User: A phenylalanine sits in a loop of my target, a Mu transposase-like C-terminal domain from an unclassified Sulfuricurvum. How does this antibody Fv meet it?

Target: MSAVPSYSPIIREVVNGGVTFNNQRYEHEELHGYEGSDVKLDLEIDVDTEKECFRIYTMFDDEICVIEIGDVESIGELS

Starting Fv: VH: DVQLQESGPGLVKPSQSLSLTCSVTGYSITGKVLWSWIRQFPGNKLEWMGYISHKGKTGFNPSLKSRFSITRDTSKNQFFLKLNSVTTEDTATYYCTRGDGKISAIDFWGQGTSVTVSS VL: DIQLTQTTSSLSASLGDRVTISCRASQDVDKYLNWYQQKPDGTVKLLIYYASKLHSGVPSRFTASGSGRDYSLAISNLEQEDIATYFCQQGLSTPLTFGGGTKLEIK

In silico complex, binder last:
């Protein structure tokens, strides 16, 4: 607790089981239960794989799911 | 009509545990909302204590230093507060509440139950 | 934790008046700022969510606005039933936190 964080959580509305960030859509099965709700996206980097992930939370900071960003290429498309 | 009703003892001795029940009618506690406890100290200060989600996951205000736990019984449509090692500083009115993620707000409050911690 | 300050702890007004209650956050809360009414008997109701949206069943004489760190609740055409304490609450991050409250009395 040594620094005052400059914060602004990334907040997005769930639409059709997904969220949009930087003009890209990310979907997850667990998001379907949260249609129309705002959720928080926390950007993480897995130090072992060096891949970016979103850890997604409700506005009450209850965790919903994790979506790998950097490994979206392994699925082949971002569409 | 969603209703929340707190119950439990009004007087607890220091060092004991406080246990409260919230009985919910008109809505299933397994619905996709968050259930919380909020307390109001003498002097009107409100403190959010923590939550239990529809999946049974819990979280708490760090100020409670692991003294707080929240559980539920879905068959009775109830959730519970337990606060260990109470002191006179835990004297407050305790509310059980429902938070709706679609509006990011606490849309239902119980009536409140007064708890005094005294020797 | 995000602190909320309601600098006016009590307010006295006449029936039919318009009053405004202020709330300032210690940091930007991005309109995740709610208002609650607590009646003298302890009953609490949600009035306003997301800075300005009127909760279902709340009279339209309640309005609210704000952004960033500065938010306000206005009550027009004050009625006797508006005697209450009014709390702001931020919903941006846990722990959820509340202002100290503003008690409204009708003189």
């Amino acid at each position: 607790m040594s620094a005052v964080p400059s914060y602004s959580p990334i907040i997005r509305e769930v639409v059709n089981g997904g969220v949009t960030f930087n003009n890209q859509r990310y979907e997850h099965e667990e998001l379907h239960g949260y249609e129309g709700s705002d959720v928080k996206l926390d950007l993480e980097i897995d130090v072992d794989t060096e891949k970016e992930c979103f850890r997604i939370y409700t506005m009450f900071d209850d965790e919903i799911c994790v979506i790998e960003i950097g490994d979206v290429e392994s699925i082949g498309e971002l569409s | 009509d969603v209703q929340l009703q707190e119950s439990g003892p009004g007087l607890v001795k220091p060092s004991q545990s406080l246990s409260l029940t919230c009985s919910v009618t008109g809505y299933s506690i397994t619905g996709k909302v968050l259930w919380s406890w909020i307390r109001q100290f003498p002097g009107n200060k409100l403190e959010w204590m923590g939550y239990i989600s529809h999946k049974g996951k819990t979280g708490f205000n760090p100020s409670l230093k692991s003294r707080f736990s929240i559980t539920r019984d879905t068959s009775k449509n109830q959730f519970f507060l337990k606060l260990n090692s109470v002191t006179t500083e835990d004297t407050a009115t305790y509310y059980c509440t429902r938070g709706d993620g679609k509006i990011s707000a606490i849309d239902f409050w119980g009536q409140g139950t007064s708890v005094t911690v005294s020797s | 934790d995000i602190q909320l300050t309601q600098t006016t702890s009590s307010l006295s007004a006449s029936l039919g008046d318009r009053v405004t209650i202020s709330c300032r956050a210690s940091q930007d809360v991005d309109k995740y700022l709610n208002w609650y009414q607590q009646k003298p008997d302890g009953t609490v109701k949600l009035l306003i969510y997301y800075a300005s949206k009127l909760h279902s069943g709340v009279p339209s004489r309640f309005t609210a606005s704000g952004s960033g760190r500065d938010y306000s609740l206005a009550i027009s055409n004050l009625e006797q039933e508006d005697i209450a304490t009014y709390f702001c609450q931020q919903g941006l991050s846990t722990p959820l936190t509340f202002g100290g409250g503003t008690k409204l009395e009708i003189k």

Reply: That phenylalanine is F60, numbering sequentially along each chain, as I also do for the antibody. Heavy-chain L34 and light-chain T94 and L96 pack against it. Next to it, target M59 meets heavy-chain S104 and light-chain Y32, while the target's acidic D38, D61 and D62 form hydrogen bonds with the Fv. All structures and binding effects here are computational estimates that experiments would have to confirm.

User: What does heavy-chain S53R, in CDR-H2, do?

Reply: It ranks worse than the starting design. The serine only grazes target D62, and with arginine the complex has no reliable placement. A positive charge might seem to suit that aspartate, but the long side chain may not fit.

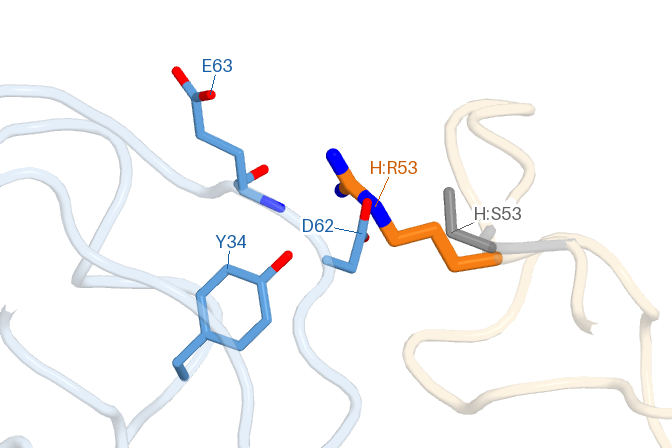
Heavy-chain S53R overlaid on the earlier pose near target Y34, D62 and E63, with the old side chain gray, the new one orange and target residues blue. Here and below, any dashes link polar atoms that lie close in one sampled model; the description keeps to bonds found in a majority of the models.

User: And light-chain L92P, in CDR-L3?

Reply: The calculation disfavors it. The leucine rests against target P9, and its backbone hydrogen-bonds to target K40. The proline variant has no dependable pose. Proline restricts the backbone and lacks an amide hydrogen, so it may disrupt that arrangement.

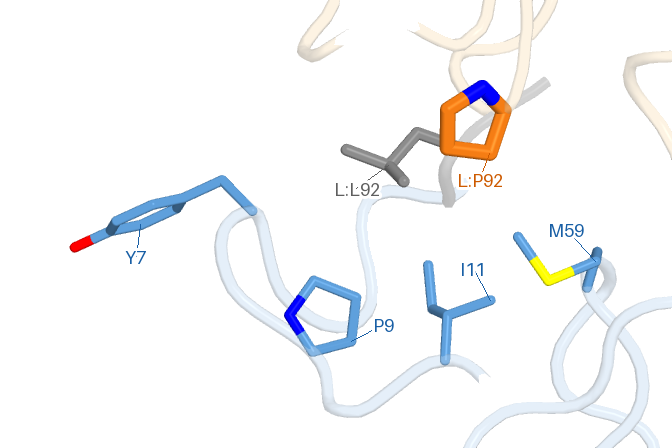
Light-chain L92P with target Y7, P9, I11 and M59.

User: How does heavy-chain L34D, in CDR-H1, fare?

Reply: It ranks about level, so the starting design remains the current lead. Aspartate touches target F60 as leucine does. Elsewhere, heavy-chain H54 and K102 gain contact with target Y34 and G36 respectively, and heavy-chain G101 forms a backbone hydrogen bond with target D38, while heavy-chain S104 leaves target M59. These shifts may offset one another.

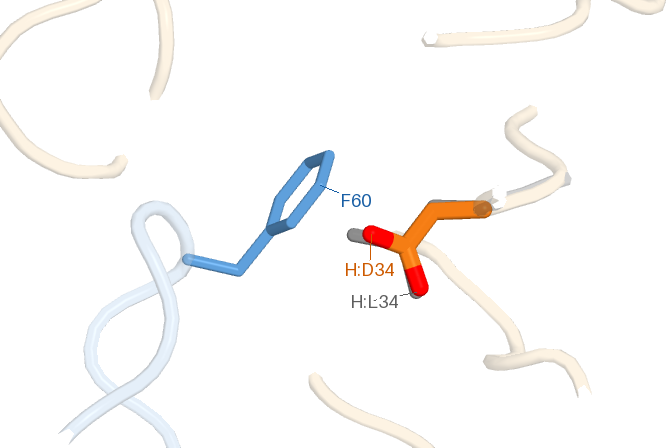
Heavy-chain L34D beside target F60, with the old binder overlaid on the new pose.

User: What about light-chain Y32G, in CDR-L1?

Reply: This variant is predicted to bind more weakly. The tyrosine lies against target I11, D38 and M59 and hydrogen-bonds to D38. Glycine offers neither a ring nor a hydroxyl, which probably explains why the complex can no longer be placed with confidence.

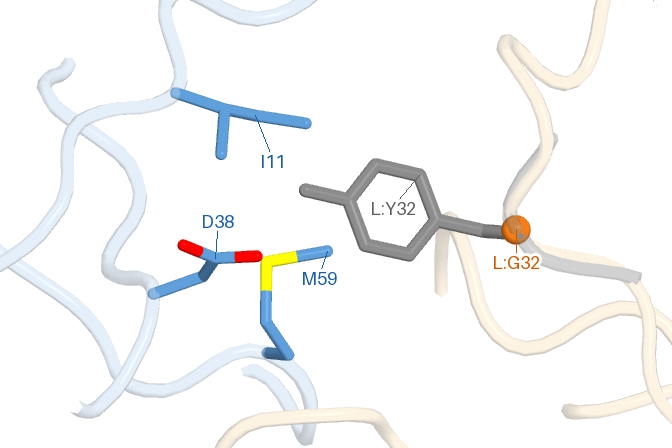
Light-chain Y32G overlaid on the earlier pose, with target I11, D38 and M59.

User: What happens with heavy-chain S104A, in CDR-H3?

Reply: It ranks better and becomes the current lead. Both residues pack against target M59, so no new contact explains the gain. Plausibly a methyl group suits methionine's nonpolar surface better than a hydroxyl, which is costly to take out of water.

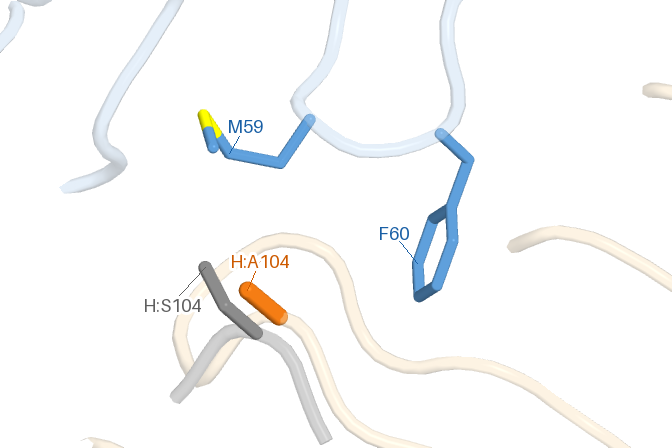
Heavy-chain S104A with target M59 and F60.

User: And heavy-chain K32G, in CDR-H1?

Reply: The ranking is essentially unchanged, and the current lead stays. Lysine leans on G33 in a target helix, whereas glycine makes no lasting contact. The lysine apparently contributes little.

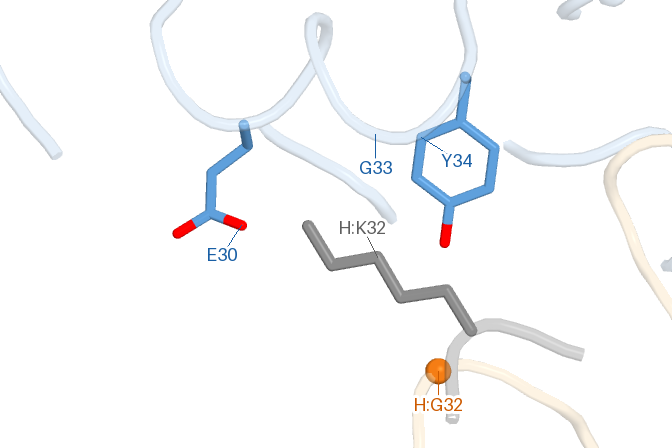
Heavy-chain K32G with target E30, G33 and Y34.

User: What about heavy-chain K32I + G99L?

Reply: The pair is predicted to bind much more tightly and becomes the current lead. Isoleucine keeps lysine's contact with target G33 and adds target Y34. In CDR-H3, leucine packs against target F60, which glycine only brushes. Both put nonpolar surface against an aromatic residue, a likely source of the gain, but neither can be credited alone.

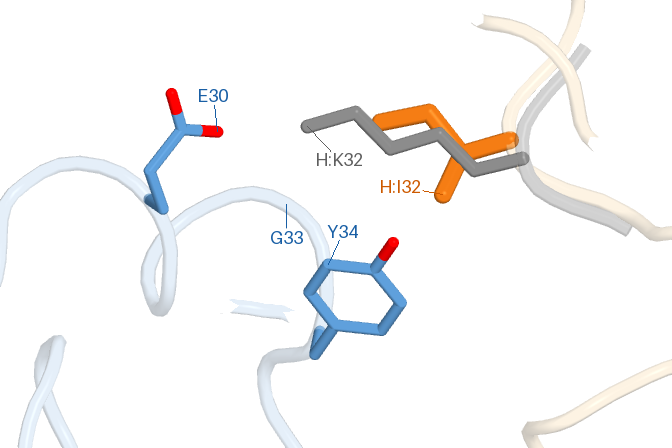
Heavy-chain K32I with target E30, G33 and Y34.

User: How does light-chain G91D, in CDR-L3, compare?

Reply: It ranks far worse. Glycine has only marginal contact with target M59, while aspartate presses against target F60. Crowding that ring, or burying a charge beside it, could account for the penalty.

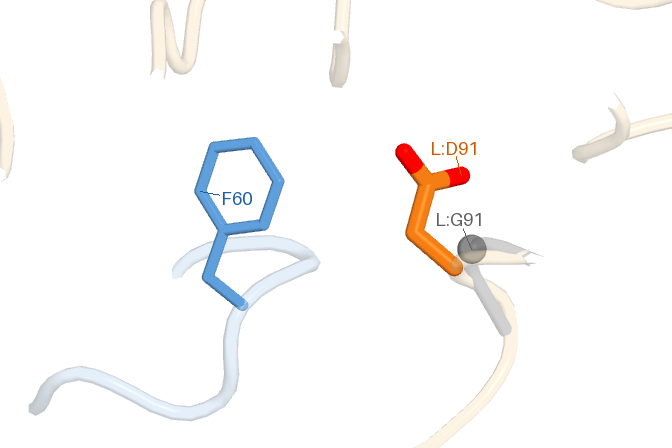
Light-chain G91D beside target F60.

User: And light-chain G91F?

Reply: The calculation strongly disfavors it. Unlike glycine, phenylalanine reaches target F60, but heavy-chain L34 loses target D62, heavy-chain A104 loses target M59, and light-chain L92 loses target P9. Since charged and aromatic replacements both fare badly, lack of room is the likelier shared cause.

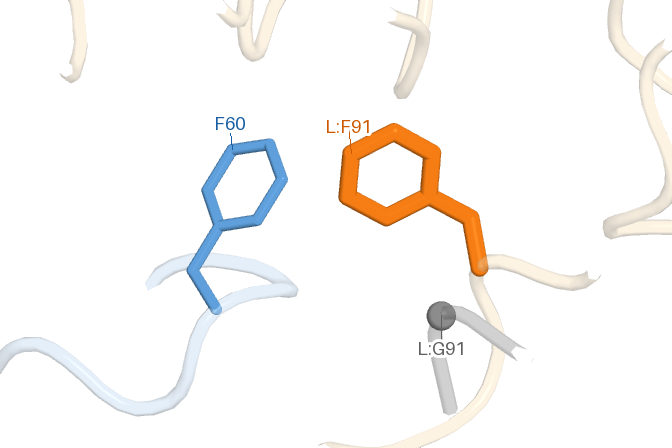
Light-chain G91F beside target F60.

User: What about heavy-chain Y51H + light-chain G91F?

Reply: This combination ranks far below the current lead. In CDR-H2, histidine keeps tyrosine's packing and hydrogen bond with target D62 and adds target F60. The phenylalanine meets target M59 and F60. Meanwhile, heavy-chain L34 and A104 lose target D62 and M59 respectively, and light-chain T94 stops packing against target D61. Light-chain G91F is strongly disfavored by itself, so the histidine's own effect is unclear.

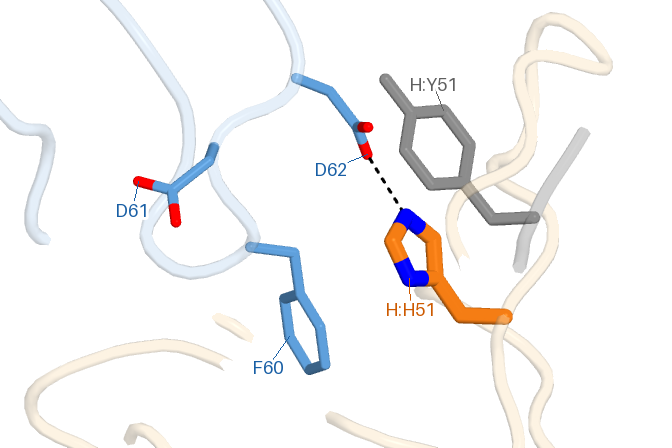
Heavy-chain Y51H with target F60, D61 and D62.

User: What does light-chain Q27M, in CDR-L1, do?

Reply: It makes no appreciable difference to the ranking and is not kept. Glutamine skims target S6, while methionine settles against target Y7. That contact near the target's N-terminus may be too peripheral to matter.

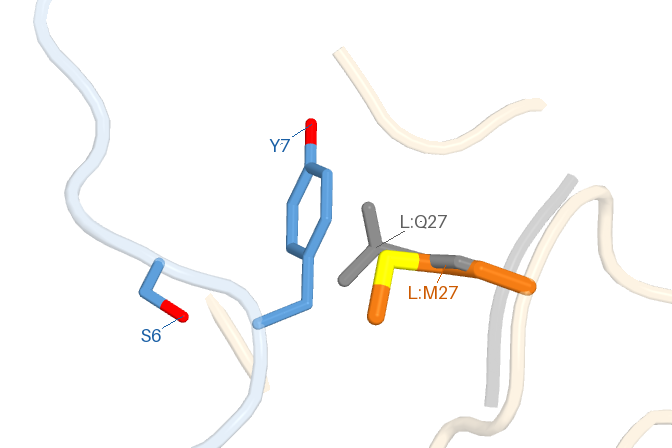
Light-chain Q27M with target S6 and Y7.

User: And heavy-chain L99F?

Reply: Predicted binding is much weaker. Leucine contacts target F60, and phenylalanine adds target M59. Heavy-chain W48 and Y51 also gain target F60, and heavy-chain H54 gains target Y34. However, heavy-chain L34 parts from target D62, heavy-chain A104 from target M59, and light-chain T94 loses its backbone hydrogen bond to target D61. The larger ring seems to force a poorer fit despite the new contacts.

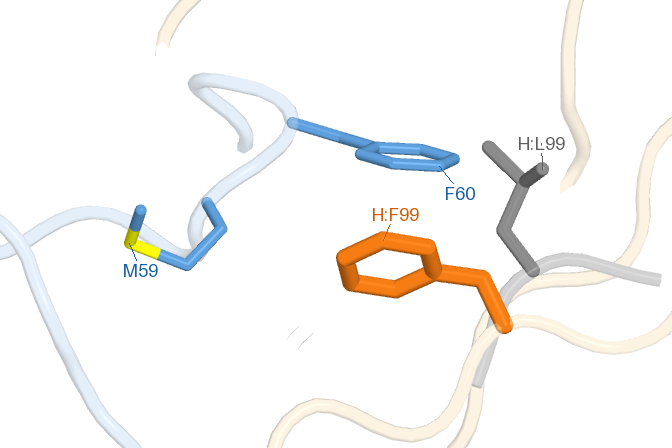
Heavy-chain L99F with target M59 and F60.

User: How about heavy-chain L99Q + D100N?

Reply: The pair is heavily disfavored by the calculation. In the current lead, the leucine sits against target F60 and the aspartate hardly reaches it; the variant yields no trustworthy pose. Replacing a nonpolar partner of the ring with a polar amide is a plausible cause, though this variant cannot separate the mutations.

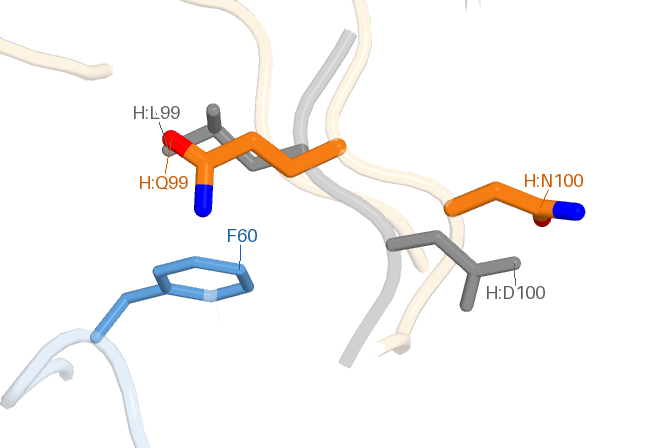
Heavy-chain L99Q + D100N overlaid on the earlier pose, beside target F60.

User: What happens with heavy-chain S53N?

Reply: The calculation favors it, making it the current lead. Where serine scarcely reaches target D62, asparagine packs against it and forms a hydrogen bond. Its amide appears long enough to reach the carboxylate without arginine's bulk.

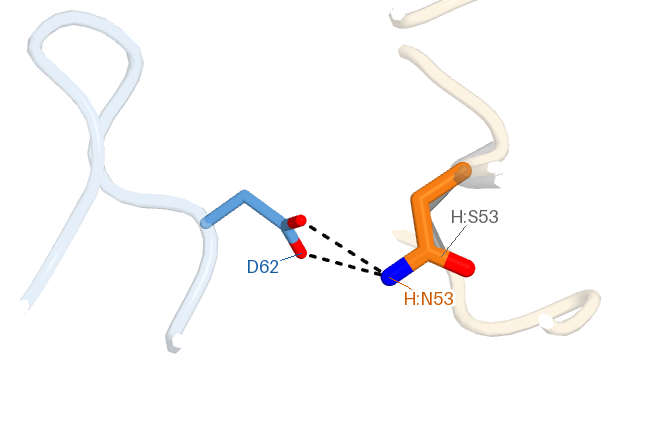
Heavy-chain S53N beside target D62.

User: And heavy-chain D100N alone?

Reply: It ranks about the same and is not carried forward. Aspartate and asparagine both make only glancing contact with target F60. That suggests heavy-chain L99Q drives the earlier pair's penalty, although the current lead has changed since then.

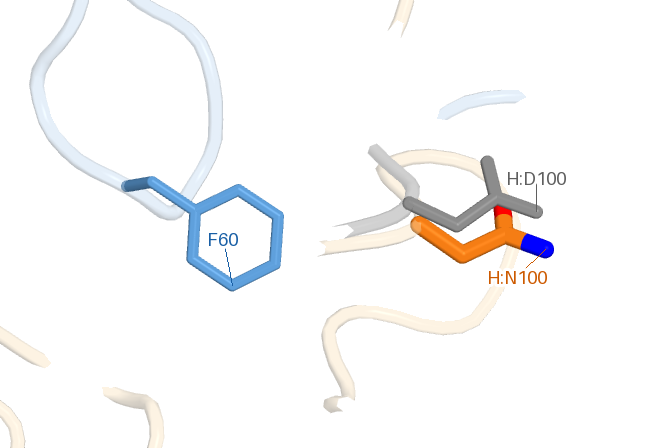
Heavy-chain D100N beside target F60.

User: What about heavy-chain G101P, in CDR-H3?

Reply: It is predicted to bind more tightly and takes over as the current lead. Glycine just skirts target S37 and F60, whereas proline packs against target Y34, T58 and F60. Its ring probably fills space between them and may also stiffen the loop in a suitable shape.

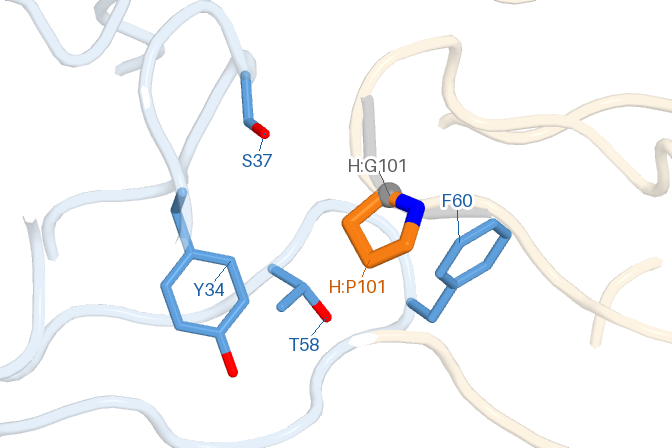
Heavy-chain G101P with target Y34, S37, T58 and F60.

User: How does light-chain L92I fare?

Reply: The calculation shows no real preference, so leucine stays. Isoleucine preserves both the packing against target P9 and the backbone hydrogen bond to target K40. Unlike proline, it presumably leaves the backbone much as it is.

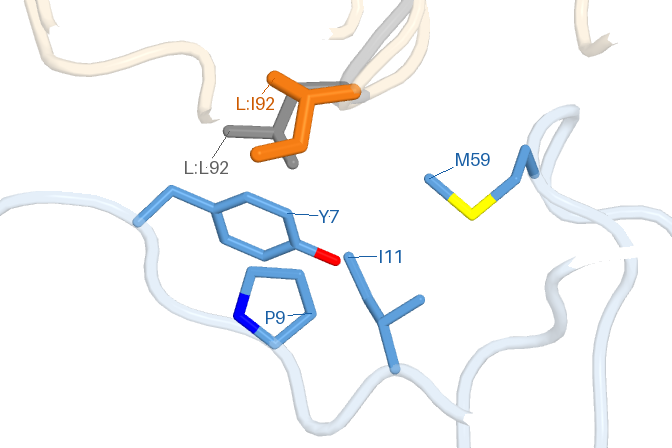
Light-chain L92I with target Y7, P9, I11 and M59.

User: And heavy-chain D100T?

Reply: It ranks on a par with the current lead and is not adopted. Threonine, like aspartate, only grazes target F60, so this side chain seems to play little part in the interface.

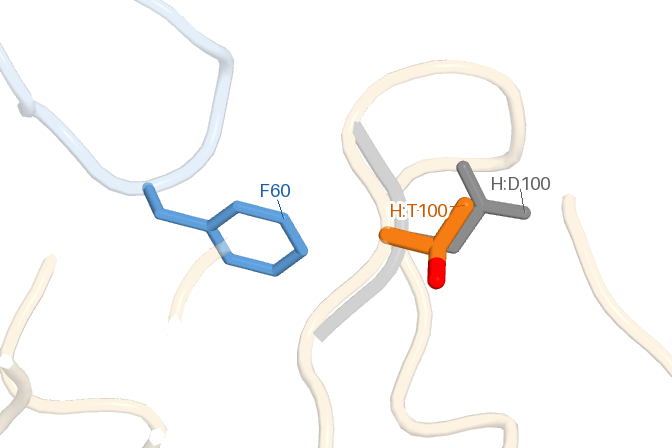
Heavy-chain D100T beside target F60.

User: Which design is best overall, and what does this target want?

Reply: The best carries heavy-chain K32I + S53N + G99L + G101P + S104A, with the light chain unchanged. It ranks far better than the start, and its interface is predicted with confidence.

Final Fv: VH: DVQLQESGPGLVKPSQSLSLTCSVTGYSITGIVLWSWIRQFPGNKLEWMGYINHKGKTGFNPSLKSRFSITRDTSKNQFFLKLNSVTTEDTATYYCTRLDPKIAAIDFWGQGTSVTVSS VL: DIQLTQTTSSLSASLGDRVTISCRASQDVDKYLNWYQQKPDGTVKLLIYYASKLHSGVPSRFTASGSGRDYSLAISNLEQEDIATYFCQQGLSTPLTFGGGTKLEIK

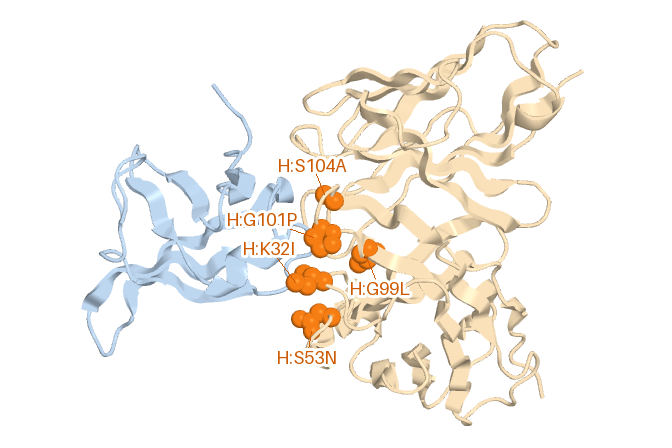
The final complex, with the target pale blue, the binder pale orange and side chains that differ from the start as orange spheres.

The predictions favor closely fitted nonpolar side chains around target F60, M59 and Y34. Heavy-chain L99 and P101 meet F60 alongside heavy-chain L34 and light-chain L96, although heavy-chain position 34 also tolerates aspartate. Heavy-chain A104 suits M59, and heavy-chain I32, favored together with heavy-chain L99, covers target G33 and Y34.

Around this core, the favored design supplies polar partners for the target's acidic residues: heavy-chain Y51 and N53 for D62, light-chain T94 for D61, and heavy-chain K55 in a salt bridge with E30. Heavy-chain K102 hydrogen-bonds to the backbone of target E35. Light-chain Y32 provides both a hydrogen bond to target D38 and a ring against target I11 and M59, while light-chain position 92 accepts leucine or isoleucine against target P9.

The calculations favor keeping glycine at light-chain position 91 and tyrosine at light-chain position 32. They argue against proline at light-chain position 92, arginine at heavy-chain position 53, and phenylalanine or probably glutamine at heavy-chain position 99. Near target F60, a side chain that fits appears to matter more than one that simply adds contacts.